The target is the pyocin activator protein PrtN from Pseudoalteromonas: MTANSDGSKDMYMLAEDFETQLLRLYGSPVLSGENLSTALGYSSLDAFRQAIHRKTVPVPLYTMENRRGRYAYVKDVADFLATMSHKQP

The starting binder is a nanobody, numbered sequentially along its chain: QVQLVESGGGLVQSGDSLRLSCTASGRISDFWSVGWYRQAPGKRRELVADIFVGGLTAYADSVKGRFTISRDNTKDTVYLQMNSLKPEDTAVYYCNAMKGFDEPGYWGKGTQVTVSS

A model of the two together, with the target as the first chain:
């Protein structure tokens, strides 16, 4: 399935590629902890935890019953990474 | 204060290969992402390829299958191998690096790649 190339198509294709790569790398549809922190580009787990407190994490975060901490879907992380690959000075 | 220095640009013929290097004044392993962008005259700067920590990569559709980005932490360098070059690849190629999502990125001064038909 394809459409004529433009910014939206390019970002969609990048996001799908990132999703595939993240699933292969981590083996899970969700990321948490240090893996999530690293994938989102935080310099440390403490920086990530502060961002959670300040509500500045750039992807939706979820809690799960009987599990501690915050989780993000690989798809949402992939969308974020696709955005970060469209940089201008 | 990190400096990024691109090298390896030049004039080549259609179908040729070229390898660009981006060398950091600090350790390249400290960067969350390093990427290549290009700008042809009269056009916006566009993604060519990015490599993120963990080995995740992104490529513009126009270069997929022809270009390969790689990171060599022992040489503090990120490479762009450009095969099957086309006149449409003619541009100034810039290296970009980010230490983290929440920090400013760094840009090199660029290296010219010119592909004649």
């Amino acid at each position: 399935m394809t459409a004529n190339s433009d910014g939206s198509k390019d970002m969609y294709m990048l996001a799908e590629d990132f999703e595939t790569q993240l699933l292969r790398l981590y083996g899970s549809p969700v990321l948490s902890g240090e893996n999530l922190s690293t994938a989102l580009g935080y310099s440390s787990l403490d920086a990530f935890r502060q961002a959670i407190h300040r509500k500045t994490v750039p992807v939706p975060l979820y809690t799960m019953e009987n599990r501690r901490g915050r989780y993000a879907y690989v798809k949402d992380v992939a969308d974020f990474l696709a955005t970060m690959s469209h940089k201008q000075p | 204060q990190v400096q990024l220095v691109e090298s390896g640009g030049g004039l080549v013929q259609s179908g040729d290969s070229l390898r660009l290097s981006c060398t950091a004044s600090g350790r390249i392993s400290d960067f969350w992402s390093v990427g290549w962008y290009r700008q042809a005259p009269g056009k916006r700067r566009e993604l060519v390829a990015d490599i993120f920590v963990g080995g995740l990569t992104a490529y513009a559709d126009s270069v997929k299958g022809r270009f390969t980005i790689s990171r060599d932490n022992t040489k503090d360098t990120v490479y762009l191998q450009m095969n099957s070059l086309k006149p449409e690849d003619t541009a100034v190629y810039y290296c970009n690096a980010m230490k983290g999502f929440d920090e400013p990125g760094y840009w090199g001064k660029g290296t010219q790649v010119t592909v004649s038909s």

Every structure and every effect on binding here is a computer prediction, not a measurement.

A58I with G100A is predicted to fall far short of the starting design, which remains the running best. Originally, A58 in the binder's CDR2 rests against target F18, and G100 in CDR3 just grazes target G41. The variant yields no reliable complex, so crowding by isoleucine is only a guess.

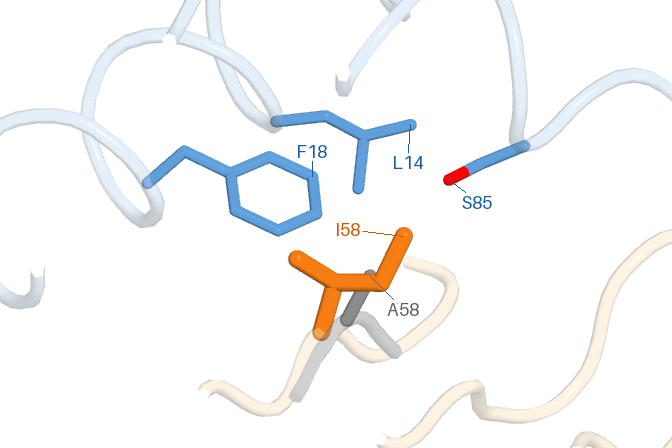
Binder edit A58I near target L14, F18 and S85, with the old side chain gray, the new one orange and target residues blue. These views use one predicted model apiece and draw its polar contacts as dashes; the text counts only contacts that most of the models share.

In this binder, W32Y with N96K reduces predicted binding. W32, in CDR1, hydrogen-bonds to the backbone of target T38 and A39 and lies against A39, L40, G41, F80, L81 and M84. Tyrosine keeps only G41 and M84, suggesting that this greasy patch needs the larger indole ring. Binder position 96 only brushes target K87 either way.

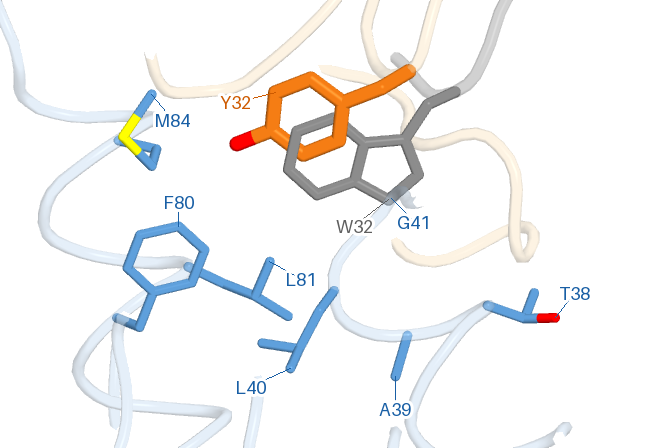
Binder edit W32Y with target T38, A39, L40, G41, F80, L81 and M84.

If the binder takes G54I and M98Q, its complex is expected to form more readily. In CDR2, G54 hardly reaches target L25, whereas isoleucine settles onto target T38 and A39. In CDR3, glutamine gives up methionine's contact with target K87 and skims P89, while binder Y37 trades its hydrogen bond to target S85 for contact with P89. The added nonpolar surface at 54 plausibly helps, though neither edit is tested alone. Both carry forward into the new running best.

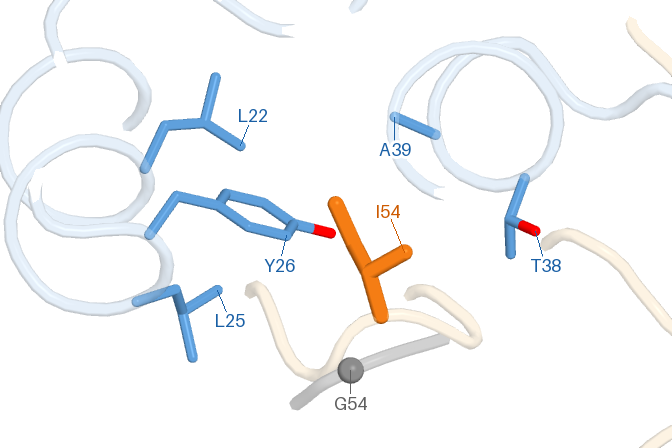
Binder edit G54I with target L22, L25, Y26, T38 and A39.

The binder with V53L and K99L should bind less avidly than the running best. Old or new, its residue 53 only grazes target T38, and 99 only grazes target G41. The leucines gain nothing and binder Y37 loses target P89, but the contacts offer little further explanation.

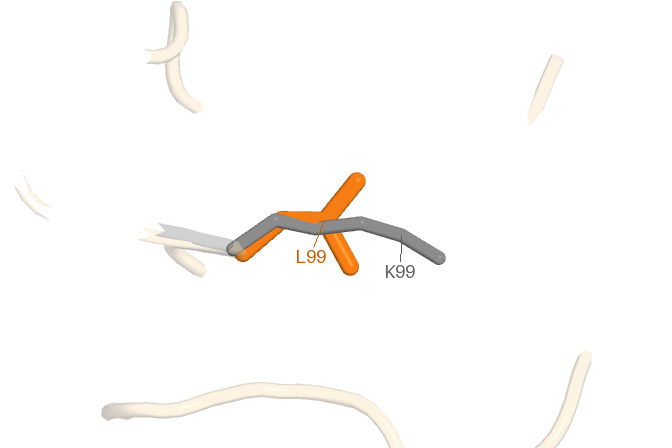
Binder edit K99L, with no target residue close enough to draw.

I54V with G105P, compared with the running best, is predicted to reduce affinity. Valine still meets target T38 and A39, and binder position 105 has no lasting contact before or after. Binder Y37 again loses target P89. The smaller valine may cover less surface, or proline may constrain CDR3 unfavorably.

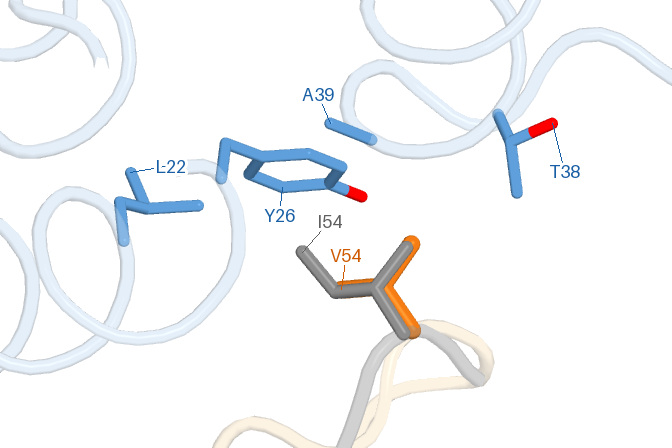
Binder edit I54V with target L22, Y26, T38 and A39.

The pair T57V and F101Y underperforms the running best in the predictions. Binder position 57, in CDR2, keeps its backbone hydrogen bond to target Q21. In CDR3, tyrosine retains phenylalanine's contacts with target Y42, P58, F80 and M84 and adds a hydrogen bond to the backbone of target T56. Burying a hydroxyl costs it its bonds to water, which may offset that gain, but the cause is unclear.

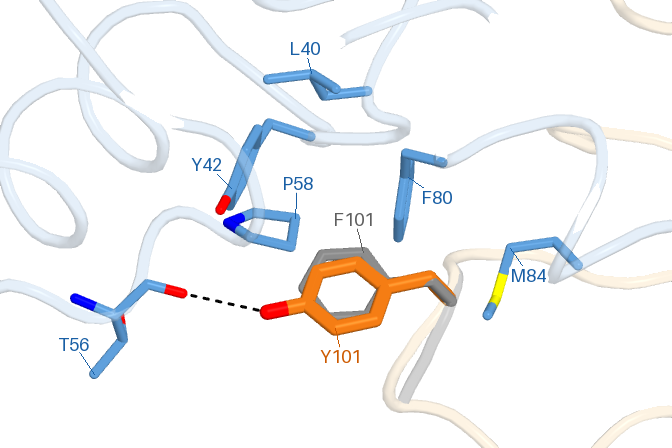
Binder edit F101Y with target Y42, T56, P58, F80 and M84.

Here F52G with F101Y sharply reduces computed binding, and no credible complex emerges. Glycine removes the CDR2 ring that lies against target F18 and L81, and it makes the backbone more flexible. F101Y still gave a modelled complex in the previous variant, so losing binder F52 is the likelier culprit.

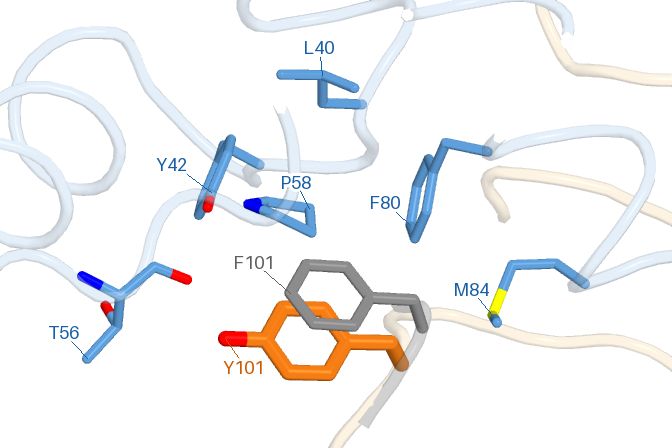
Binder edit F101Y, laid onto the earlier design's pose, with target Y42, T56, P58, F80 and M84.

With A58L and F101V, the complex is predicted to form far less readily. Leucine touches target F18, as alanine did. Valine gains a backbone hydrogen bond with target G41 but appears too short to reach Y42, P58, F80 and M84. Binder D50 also loses its hydrogen bond to target S85, and binder F52 leaves target L81, so the damage extends beyond the edited sites.

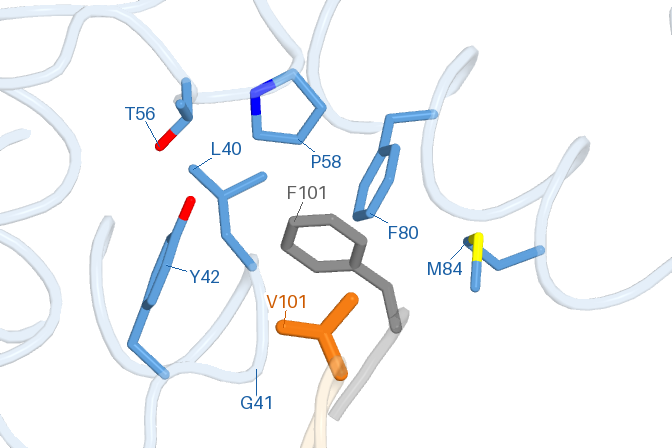
Binder edit F101V with target G41, Y42, P58, F80 and M84.

The variant carrying T57I and G100L should bind less avidly than the running best. The backbone bond from binder 57 to target Q21 survives, and leucine now leans on target G41 and Y42. Binder S33 and Y37 pick up target K87, but binder D50 loses its bond to target S85. The interface seems to shift, trading old contacts for new ones.

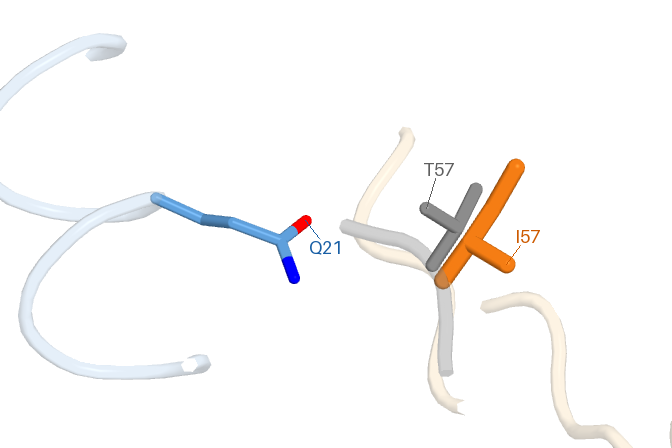
Binder edit T57I beside target Q21.

W32V with G100Y is predicted to lower affinity relative to the running best. Valine retains only target G41, giving up tryptophan's hydrogen bond to A39 and its contacts with L40, F80, L81 and M84. The new tyrosine finds no stable partner. As with W32Y, a smaller residue seems to leave this hydrophobic patch underfilled.

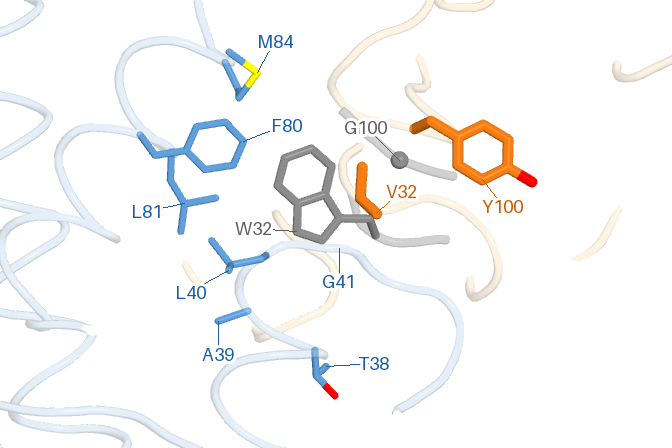
Binder edits W32V and G100Y with target A39, L40, G41, F80, L81 and M84.

Next, T57K with F101L trails the running best in predicted binding. Lysine keeps the backbone bond to target Q21, which needs no particular side chain. Leucine holds target Y42, P58 and F80, loses M84 and gains a backbone hydrogen bond with G41. These modest changes do not reveal which edit is costly.

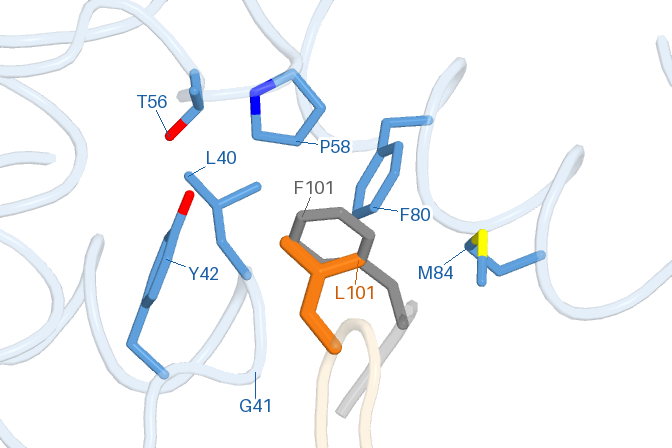
Binder edit F101L with target G41, Y42, P58, F80 and M84.

Making G55N and T57S in CDR2 weakens modelled binding. Asparagine, like glycine, only brushes target Q21, and serine preserves the backbone bond to it. Binder Y37 moves from target P89 to S85 and K87. The loop may prefer glycine's flexibility or threonine's branching, but the contacts do not settle this.

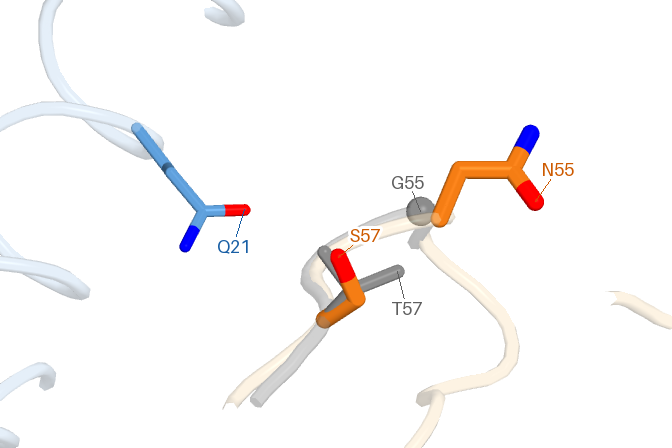
Binder edits G55N and T57S beside target Q21.

If the binder receives A58S and G100L, the complex is expected to form less readily. Serine stays against target F18, and leucine makes firmer contact with target G41 than glycine did. No contact is lost, so the reason is hidden, although G100L has now appeared in two weaker variants.

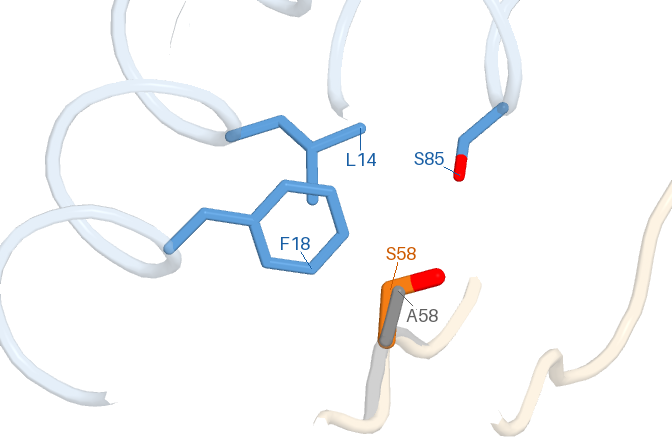
Binder edit A58S with target L14, F18 and S85.

The binder with A58S and F101K should bind more avidly than the running best. Serine again meets target F18. Lysine loses target M84 but lies along Y42, P58 and F80 and forms a backbone hydrogen bond with G41. Its long hydrocarbon stem can stand in for a ring, perhaps leaving the charged tip in water. Valine and leucine made the same backbone bond in weaker variants, so that bond alone is no explanation. Both edits join the running best.

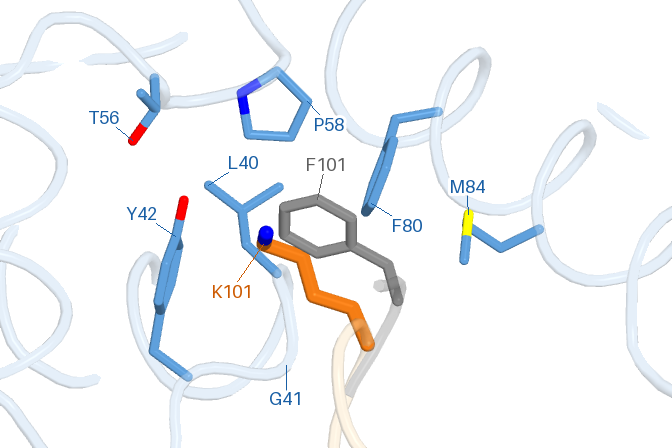
Binder edit F101K with target G41, Y42, P58, F80 and M84.

L56Y with G100S, compared with this running best, is predicted to reduce affinity greatly. L56, in CDR2, nestles against target F18, Q21 and L22. Tyrosine keeps these and adds target L25 and L81, while serine reaches target S43. But binder F52 loses target L81, suggesting that the larger ring displaces a useful neighbor. A wider footprint need not mean a better fit.

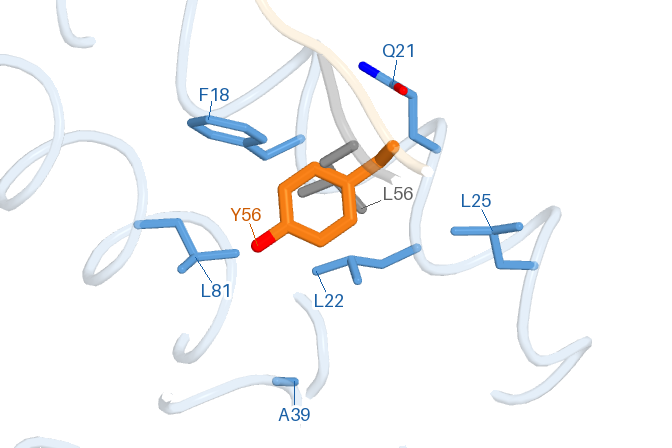
Binder edit L56Y with target F18, Q21, L22, L25 and L81.

The combination D50L and L56S falls far below the running best in the predictions. In CDR2, leucine still touches target S85 but cannot make aspartate's hydrogen bond to it. Serine keeps only target F18, abandoning Q21 and L22, and binder I54 loses target T38. Both edits plausibly hurt, one removing a polar partner and the other nonpolar cover.

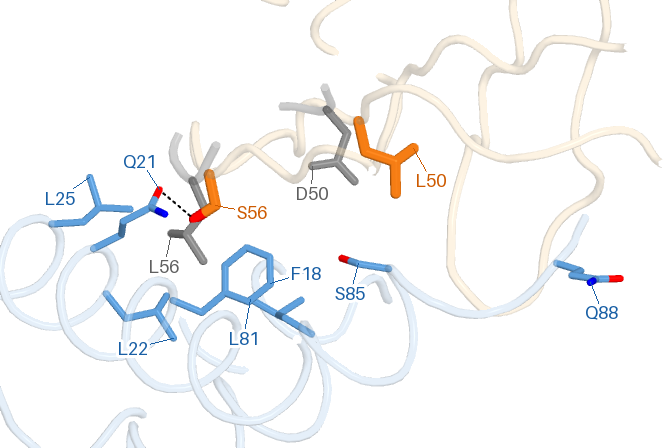
Binder edits D50L and L56S with target F18, Q21, L22 and S85.

In CDR1, F31L with S33L boosts predicted binding. Neither original residue holds a lasting target contact, and afterwards L31 still has none while L33 just reaches target M84. Nearby, binder F52 gains target S85 and binder K101 lies against target G41. The benefit may be indirect, through the way the loops sit together. Both edits are carried into the running best.

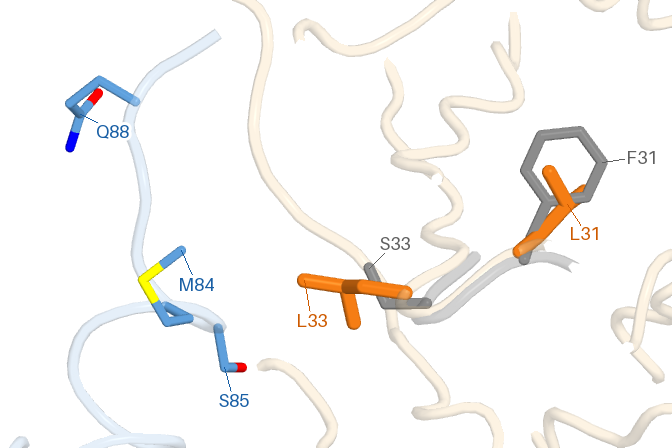
Binder edits F31L and S33L with target M84, S85 and Q88.

With S58N and G100T, the complex is predicted to form about as readily as before. By now, binder S58 both touches target F18 and hydrogen-bonds to target S85. Asparagine does the same and adds target L14, while threonine meets target S43. The extra contacts bring no clear advantage, and the running best stays.

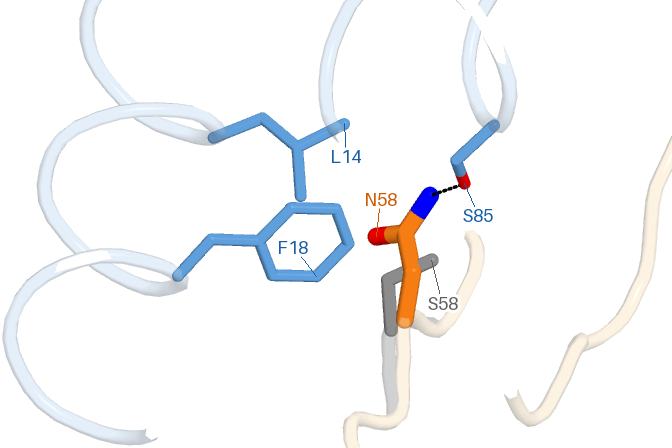
Binder edit S58N with target L14, F18 and S85.

The best design overall carries F31L, S33L, G54I, A58S, M98Q and F101K. It is predicted to bind far better than the starting design, with a confidently modelled interface: QVQLVESGGGLVQSGDSLRLSCTASGRISDLWLVGWYRQAPGKRRELVADIFVIGLTSYADSVKGRFTISRDNTKDTVYLQMNSLKPEDTAVYYCNAQKGKDEPGYWGKGTQVTVSS

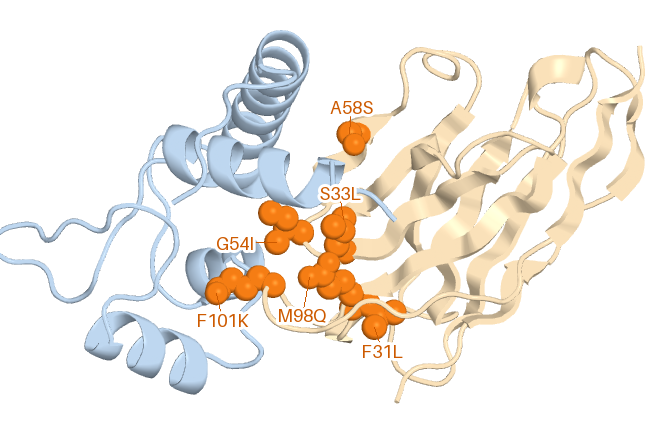
The whole final complex, with the target pale blue, the binder pale orange and side chains that differ from the start as orange spheres.

So what does this target want? The predictions favor well-fitted nonpolar side chains on its hydrophobic surface, with the caution that every edit was tested in a pair. Binder position 32 suits tryptophan, covering target L40, F80, L81 and M84 and bonding to the A39 backbone. Binder 52 suits phenylalanine against target F18 and L81, 54 isoleucine against target T38 and A39, and 56 leucine against target F18, Q21 and L22. Binder 101 needs the length to reach target Y42, P58 and F80, and lysine appears in the best design.

Around that core, the predictions favor polar partners: binder D50 and a modest polar residue at 58 for target S85, the backbone of binder T57 for target Q21, and binder Q98, which ends up hydrogen-bonded to target K87. Framework residues Y37, R45 and W107 rest on target P89. The predictions argue against shrinking binder 32 or 52, changing 56 to tyrosine or serine, removing the hydrogen bond at 50, or placing a bulky hydrophobic residue at 58. No variant replacing binder G100 comes out ahead, a reminder that added contacts alone do not promise better predicted binding.